The surface that this antibody Fv covered on ParE, a plasmid stabilization system protein from Methylobacteriaceae, was largely helical, with a short N-terminal strand alongside. It mixed hydrophobic side chains with acidic, basic and neutral polar ones.

Target sequence: MRLRLTRPAASQLDKVLAYLDRRNPQGARKVQQRLGAAMDLLLHHPFAGSRTARPGIRRLMARPYPYAITYQVAANEIVILGIRHTARRPQP

Starting Fv: VH: QVQLVQSGAEVKKPGASVKVSCKAFGYTFTEHYIHWVRQAPGQGLEWVGWINPEDGNTNYAQKFQGRVTMTRDTSISTAYMELSRLRSDDTAVYYCARRGGLLITFDIWGQGTMVTVSS VL: DIQMTQSPSSVSASVGDRVTIACRASESISVWLNWYQQRPGKAPQLLIYAADILHSGVPSRFSGSGSGTDFTLTINSLQPEDFATYYCQQSSLSPSTFGGGTKLEIK

Folding the sequences together gives this model.
Amino acid sequence: MRLRLTRPAASQLDKVLAYLDRRNPQGARKVQQRLGAAMDLLLHHPFAGSRTARPGIRRLMARPYPYAITYQVAANEIVILGIRHTARRPQP
Amino acid sequence: QVQLVQSGAEVKKPGASVKVSCKAFGYTFTEHYIHWVRQAPGQGLEWVGWINPEDGNTNYAQKFQGRVTMTRDTSISTAYMELSRLRSDDTAVYYCARRGGLLITFDIWGQGTMVTVSS
Amino acid sequence: DIQMTQSPSSVSASVGDRVTIACRASESISVWLNWYQQRPGKAPQLLIYAADILHSGVPSRFSGSGSGTDFTLTINSLQPEDFATYYCQQSSLSPSTFGGGTKLEIK
Repeated sequence: MRLRLTRPAASQLDKVLAYLDRRNPQGARKVQQRLGAAMDLLLHHPFAGSRTARPGIRRLMARPYPYAITYQVAANEIVILGIRHTARRPQP
Repeated sequence: QVQLVQSGAEVKKPGASVKVSCKAFGYTFTEHYIHWVRQAPGQGLEWVGWINPEDGNTNYAQKFQGRVTMTRDTSISTAYMELSRLRSDDTAVYYCARRGGLLITFDIWGQGTMVTVSS
Repeated sequence: DIQMTQSPSSVSASVGDRVTIACRASESISVWLNWYQQRPGKAPQLLIYAADILHSGVPSRFSGSGSGTDFTLTINSLQPEDFATYYCQQSSLSPSTFGGGTKLEIK
């Protein structure tokens, strides 16, 4: 089982990390590492993410960070389709 | 066009210091980290560190901690790397490279600056 | 630090051949692997990022694959301009580290 990013997913990831890096470089590295660990989890547990309304497409949260990974499981690979910020409500 | 232009070759004696410059053209200098990578003759690539030109923050490989200083002058879009207490195994080509994105790709490289340390 | 091991250290091949170069990380780096080409006397140039995405302007005869610890660069139908040294680079953990390089020589 191998894992790859689509070109749109890599672009989304780059934009997310560039935004964070301008504000908090250490935090940006931690988010990158958490996303990598989440993707490694998918290699061992392809169905760990929740099903979405789109058939064959799943979504995994990169907790504690507000990012979600959308992906699909193919015959011998996991394809990362997107990496997006999740909506957040203000916390007291 | 987008390019990085480095200062010329240097010959130094052991114990001296060298300061290499890297001038950016064709893009907004403060929007991309500058990394420094060296290559000893006939050897592979070795990461030295990075500088964020926007705020001047740096991060150095442990091997160079205490001997390297990276600075920049945003008014002339130029980054600098200074390596002190030179020894013969510091002989290398020193490259500056622009970080193209936070996948930490080096999409634009300077032409390299040969630093020779000999007694 | 993450150690990157490339194999082979050198390879001789003919124009038109398929060549595969391997890169292994000492621990998982997910897909945070890049490939560079360095022609003699020149600075390295980015070929591939995120394990298998071709950088702009890179010919389609180049491809990458892998995730986790094991990665490959493949050159399909080798051309004379492809003789160079190839480096992998992990960008998962600081410090970012390079493989030792693979020198591709044309027979």

All structures and effects on binding were computed, not measured, and may be mistaken. Binder residues are marked HC (heavy chain) or LC (light chain) and are numbered sequentially along each chain, not by an antibody scheme. Unmarked residues belong to ParE. Each candidate was made from and compared with the current lead, initially the starting Fv.

LC Pro95Thr, in CDR-L3, left predicted affinity about the same and was not kept. Neither side chain made steady contact with ParE. Nearby, LC Leu93 settled against Ala28 and Arg29 and took over the backbone hydrogen bond to Gln32 from LC Ser91, a rearrangement with no evident net benefit.

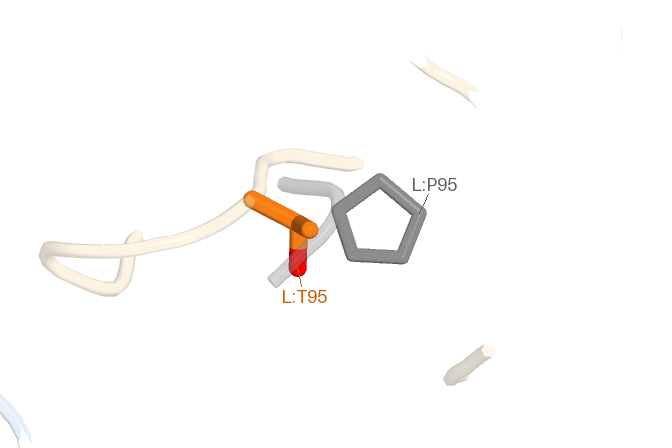
LC Pro95Thr, with no ParE residue near enough to draw; close-ups show the old side chain in gray, the new one in orange and ParE residues in blue. Throughout, dashed lines are the polar contacts of just the one model drawn; some don't hold up in repeat predictions, and the text doesn't count them.

HC Leu103Val, in CDR-H3, was predicted to have little effect on binding, so leucine stayed. Both residues rested against Leu13, which suggested that a shorter aliphatic side chain could also serve this hydrophobic contact.

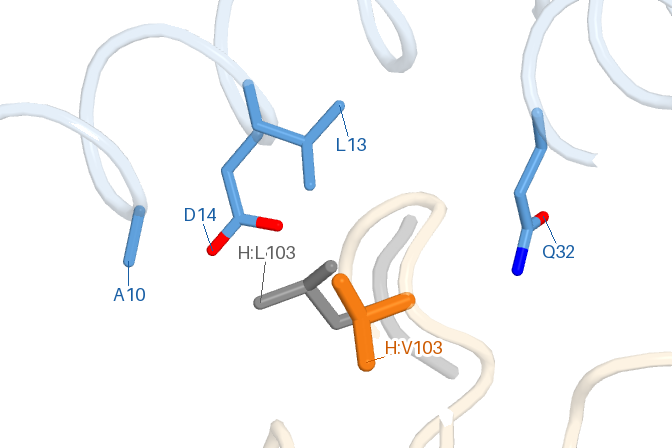
HC Leu103Val with ParE Ala10, Leu13, Asp14 and Gln32.

With LC Ser94Gln, in CDR-L3, the modelled interface neither improved nor deteriorated, and the current lead stood. Serine only grazed Arg29, and glutamine did no more despite its longer reach.

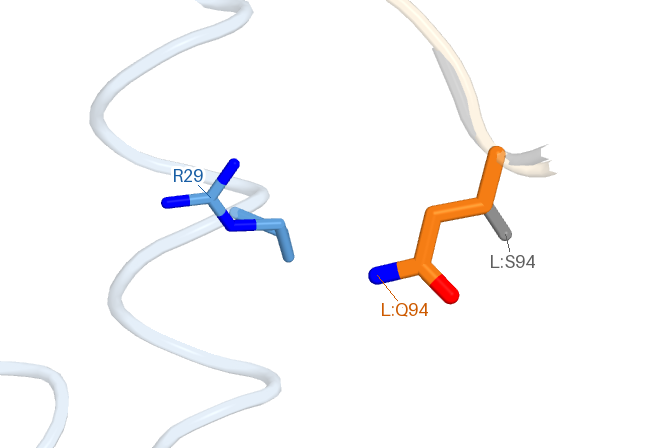
LC Ser94Gln beside ParE Arg29.

The candidate carrying HC Glu54Phe, in CDR-H2, was expected to bind about as well as the current lead and was set aside. Glutamate had marginal contact with Arg22, whereas phenylalanine found no steady partner. The negative charge had apparently contributed little.

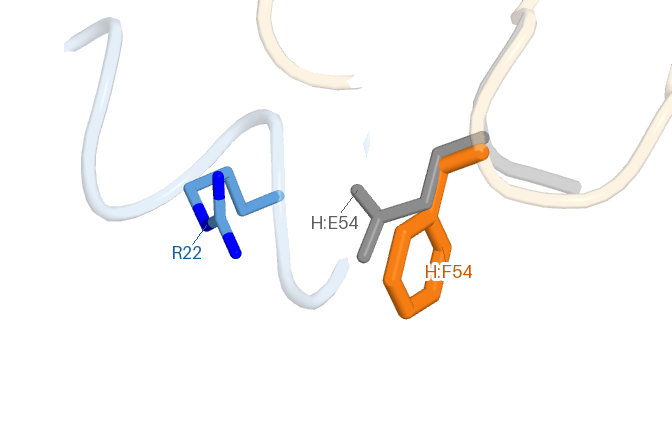
HC Glu54Phe with ParE Arg22.

LC Ser94Ile made no appreciable difference to predicted affinity and was not adopted. Like serine, the hydrophobic isoleucine merely brushed Arg29. Elsewhere, the framework residue LC Ser67 lost its hydrogen bond to the backbone of Leu3, at no apparent cost.

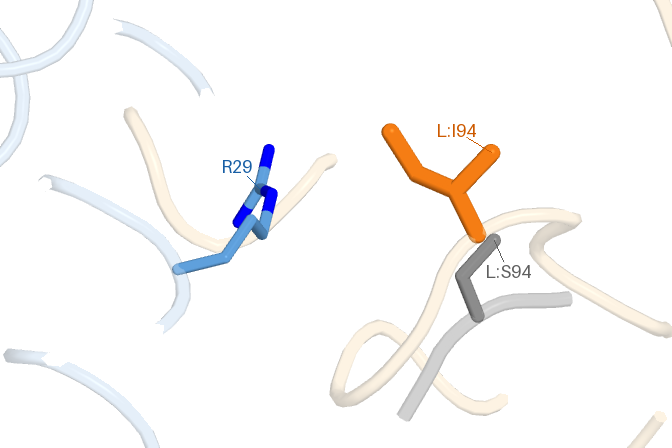
LC Ser94Ile beside ParE Arg29.

HC Tyr33Arg, in CDR-H1, was predicted to improve binding, and this candidate became the current lead. Tyrosine had lain against Asp21, while arginine made only glancing contact with Asp21 and Pro25. A positive charge near the Asp21 carboxylate may have been favorable, but this model showed no salt bridge between them, and the contacts alone did not explain the gain.

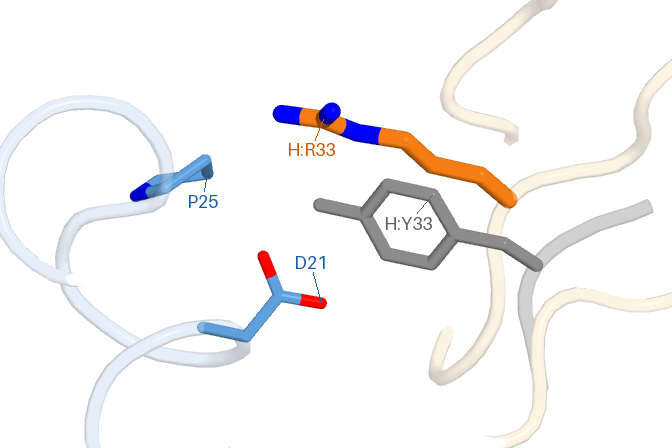
HC Tyr33Arg with ParE Asp21 and Pro25.

When LC Ile53Tyr and LC Leu54Val were made together in CDR-L2, the modelled interface deteriorated sharply, and both were discarded. In the current lead, LC Ile53 leaned on Arg7 and LC Leu54 formed a backbone hydrogen bond to the same residue. The candidate could not be placed reliably on ParE, so its contacts were unknown. The bulky ring or the β-branched valine may have disturbed the fit of the loop, but their effects could not be separated.

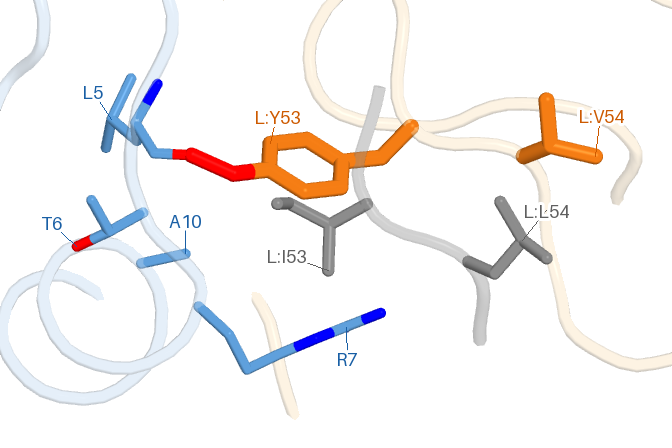
LC Ile53Tyr and LC Leu54Val with ParE Leu5, Thr6, Arg7 and Ala10.

HC Leu102Tyr, in CDR-H3, gave much higher predicted affinity and was carried forward. In the current lead, leucine had contacted Leu17, Arg29 and Gln32. Tyrosine lay across Leu17, Ala18, Asp21 and Gln32, with a hydrogen bond to Gln32 and a backbone hydrogen bond to Asp14. In addition, HC Ile104 gained a backbone hydrogen bond to Asp14, and LC Ile53 reached Ala10. A broad ring with a polar tip plausibly suited this patch, where aliphatic and polar side chains met, and may have helped to seat the loop backbone against Asp14.

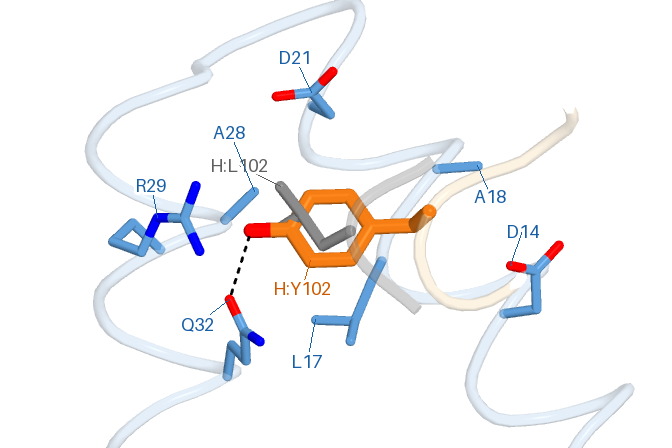
HC Leu102Tyr among ParE Asp14, Leu17, Ala18, Asp21, Ala28, Arg29 and Gln32.

HC Leu103Ile was expected to yield neither a stronger nor a weaker binder and was not retained. Isoleucine preserved the packing of leucine against Leu13 and Asp14, as well as the backbone hydrogen bond to Asp14, and also met Ala10. HC Tyr102 gained contact with Ala28, while LC Ser92 lost a backbone hydrogen bond to Arg29. As with valine, the exact shape of the aliphatic group seemed to matter little.

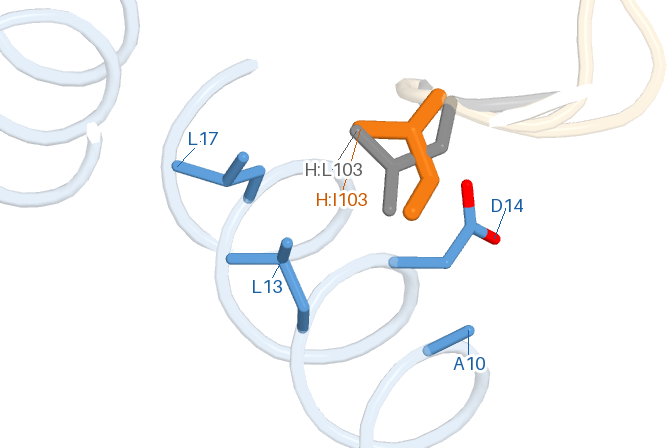
HC Leu103Ile with ParE Ala10, Leu13, Asp14 and Leu17.

The combination of HC Arg33His and LC Trp32Ser was predicted to impair binding severely and was rejected. In the current lead, HC Arg33 by now formed a salt bridge with Asp21, which histidine scarcely reached. LC Trp32, in CDR-L1, had covered Leu13, Gln32, Gly36 and Met39, whereas serine kept only a faint contact with Gln32. The salt bridge from HC Arg99 to Asp21, the backbone hydrogen bond from HC Ile104 to Asp14 and the contact of LC Ile53 with Ala10 also disappeared, although LC Ser67 came to rest on Leu3. Lost aromatic packing and lost charge pairing could both have contributed.

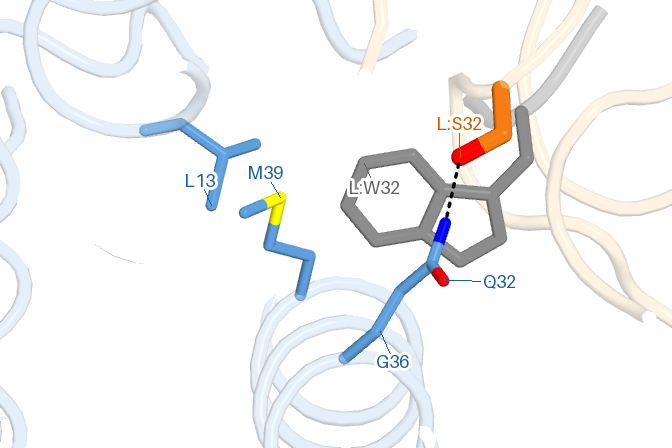
LC Trp32Ser with ParE Leu13, Gln32, Gly36 and Met39.

With LC Trp32Phe and LC Leu93Gly together, the modelled interface improved, and both changes entered the current lead. Phenylalanine kept the contacts of tryptophan with Leu13 and Gln32 but gave up Gly36 and Met39. In CDR-L3, leucine had skimmed residue Gln33, and glycine instead lay just within reach of Arg29. Contact with Ala10 passed from LC Ile53 to HC Leu103. The smaller ring thus appeared sufficient, and glycine may have let its loop relax, but the contacts gave no clear reason for the gain, and neither change could be credited alone.

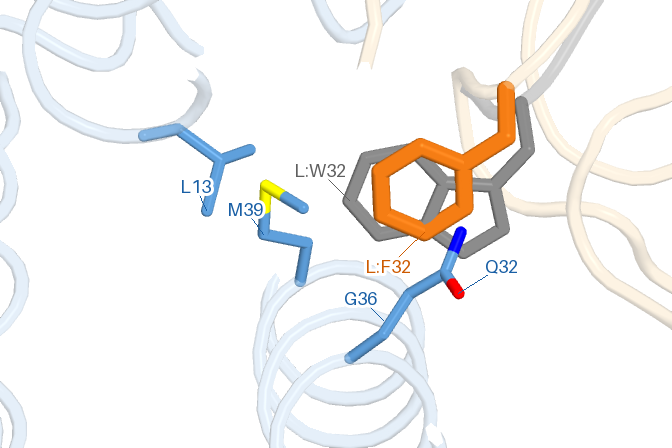
LC Trp32Phe with ParE Leu13, Gln32, Gly36 and Met39.

Pairing LC Ile29Val with LC Ser94Ile left predicted affinity essentially unchanged, and neither was kept. LC position 29, in CDR-L1, had no stable contact with ParE before or after. LC Ile94 this time packed against Arg29, which serine had hardly touched, but LC Ser91 lost its backbone hydrogen bond to that arginine. The gain and the loss may have cancelled.

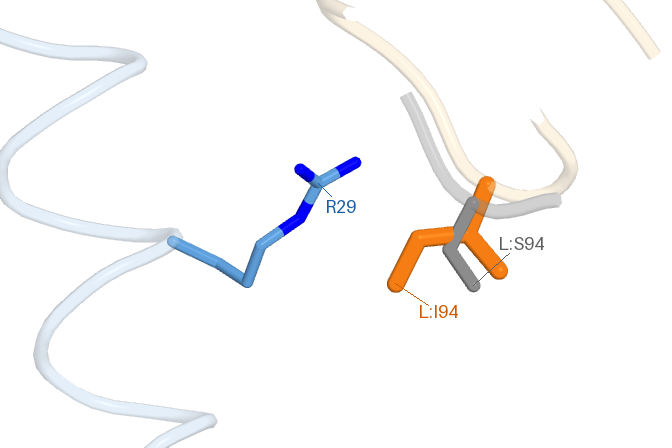
LC Ser94Ile with ParE Arg29.

HC Glu31Asp, in CDR-H1, was predicted to be neutral for binding and was not taken further. Glutamate had no lasting contact with ParE, and aspartate only grazed Arg22, consistent with a conservative change at the rim of the interface.

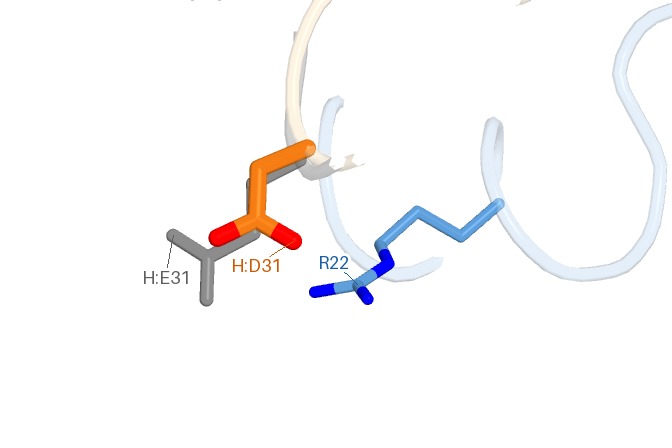
HC Glu31Asp beside ParE Arg22.

A candidate with HC Arg33His and LC Ser91Asp was expected to bind much like the current lead and did not replace it. Histidine again made little contact with Asp21, which lost its salt bridges to both HC Arg33 and HC Arg99. LC Asp91 retained the backbone hydrogen bonds of serine to Arg29 and Gln32 and added a salt bridge to Arg29. Meanwhile, HC Arg99 came close to the like charge of Arg29, LC Ser92 lost its backbone hydrogen bond to that residue, and HC Tyr102 met Ala28. The new ion pair may have offset the losses, although neither change was examined alone.

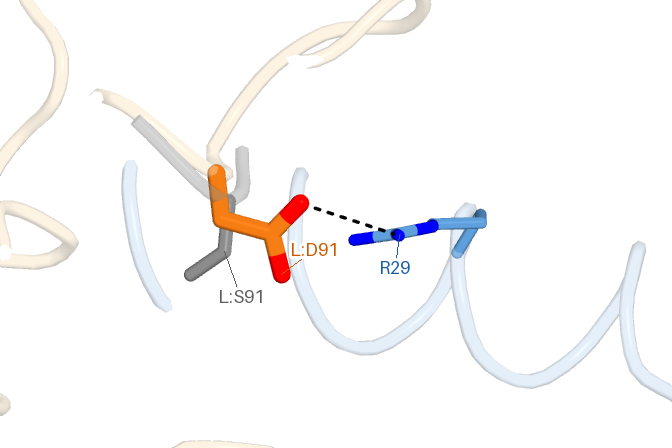
LC Ser91Asp beside ParE Arg29.

After HC Arg99Tyr and HC Tyr102Leu were combined in CDR-H3, predicted affinity was about the same, and the current lead remained. HC Tyr99 replaced the salt bridge to Asp21 with a hydrogen bond. HC Leu102 contacted Leu17, Ala28 and Gln32 but lacked the hydrogen bonds of tyrosine and its packing on Ala18 and Asp21, and HC Leu103 lost its backbone hydrogen bond to Asp14. Given the large earlier gain from HC Tyr102, these contacts did not explain the outcome. HC Tyr99 may have compensated, or the value of HC Tyr102 may have depended on the surrounding residues.

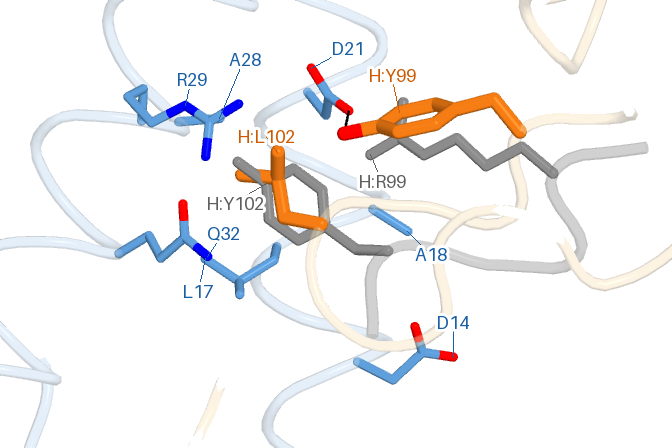
HC Arg99Tyr and HC Tyr102Leu among ParE Asp14, Leu17, Ala18, Asp21, Ala28, Arg29 and Gln32.

LC Phe32Thr together with LC Gly93Asp was expected to give a far weaker binder, and the pair was dropped. Phenylalanine had pressed against Leu13 and Gln32, whereas threonine only skirted Gln32. LC Asp93 turned the slight contact of glycine with Arg29 into a salt bridge, but LC Ser91 and LC Ser92 both lost their backbone hydrogen bonds to that residue. Removal of the ring, disturbance of CDR-L3, or both probably outweighed the added ion pair.

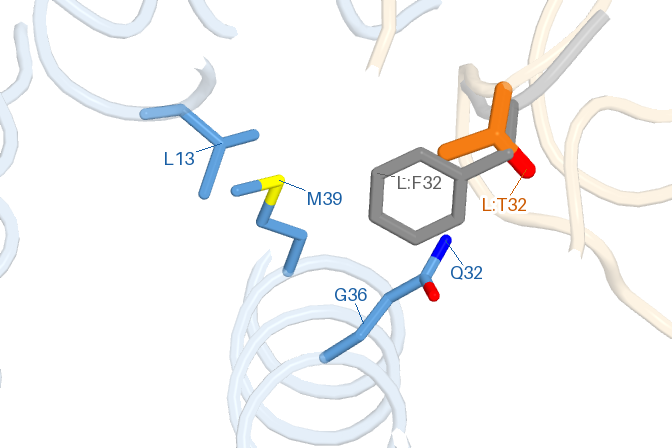
LC Phe32Thr with ParE Leu13, Gln32, Gly36 and Met39.

The best design overall carried HC Tyr33Arg, HC Leu102Tyr, LC Trp32Phe and LC Leu93Gly. Its predicted affinity was much higher than that of the starting Fv, and its interface was modelled with confidence.

Final Fv: VH: QVQLVQSGAEVKKPGASVKVSCKAFGYTFTEHRIHWVRQAPGQGLEWVGWINPEDGNTNYAQKFQGRVTMTRDTSISTAYMELSRLRSDDTAVYYCARRGGYLITFDIWGQGTMVTVSS VL: DIQMTQSPSSVSASVGDRVTIACRASESISVFLNWYQQRPGKAPQLLIYAADILHSGVPSRFSGSGSGTDFTLTINSLQPEDFATYYCQQSSGSPSTFGGGTKLEIK

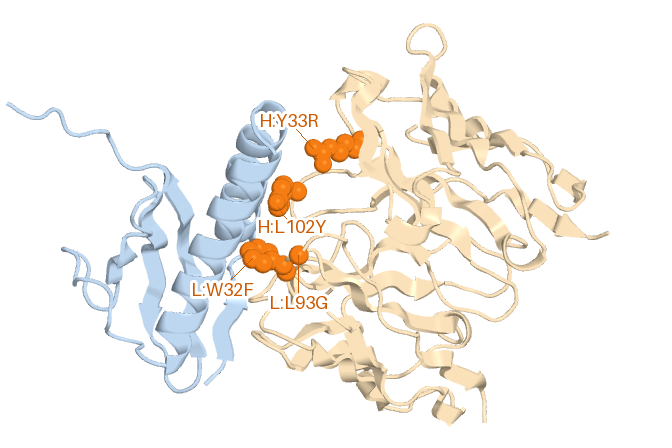
The whole final complex, with ParE in pale blue, the Fv in pale orange and the side chains that differ from the start as orange spheres.

Taken together, the predictions favored a binder that laid aromatic and aliphatic side chains over Leu13, Leu17 and Gln32 and supplied polar partners to Asp14, Asp21 and Arg29. Tyrosine was preferred at HC 102, where it combined packing with hydrogen bonding, although leucine did about as well when accompanied by HC Tyr99. HC 103 accepted leucine, isoleucine or valine against Leu13. LC 32 appeared to need an aromatic ring, with phenylalanine alongside LC Gly93 the best pairing tried. Arginines at HC 33 and HC 99 complemented Asp21, though their salt bridges could be given up in some combinations. Backbone hydrogen bonds from LC Ser91 and LC Ser92 held Arg29, LC Ile53 and LC Leu54 engaged Arg7, and LC Ser28, LC Ser30 and LC Val31 extended the interface to Asp40, Gly36 and Leu5.

The predictions disfavored designs with a small polar residue at LC 32, or with tyrosine and valine at LC 53 and LC 54, although each warning came from paired changes. Candidates that added a salt bridge to Arg29 while losing backbone hydrogen bonds to it gained nothing, and the changes tried at the peripheral positions HC 31, HC 54, LC 29, LC 94 and LC 95 offered no predicted advantage.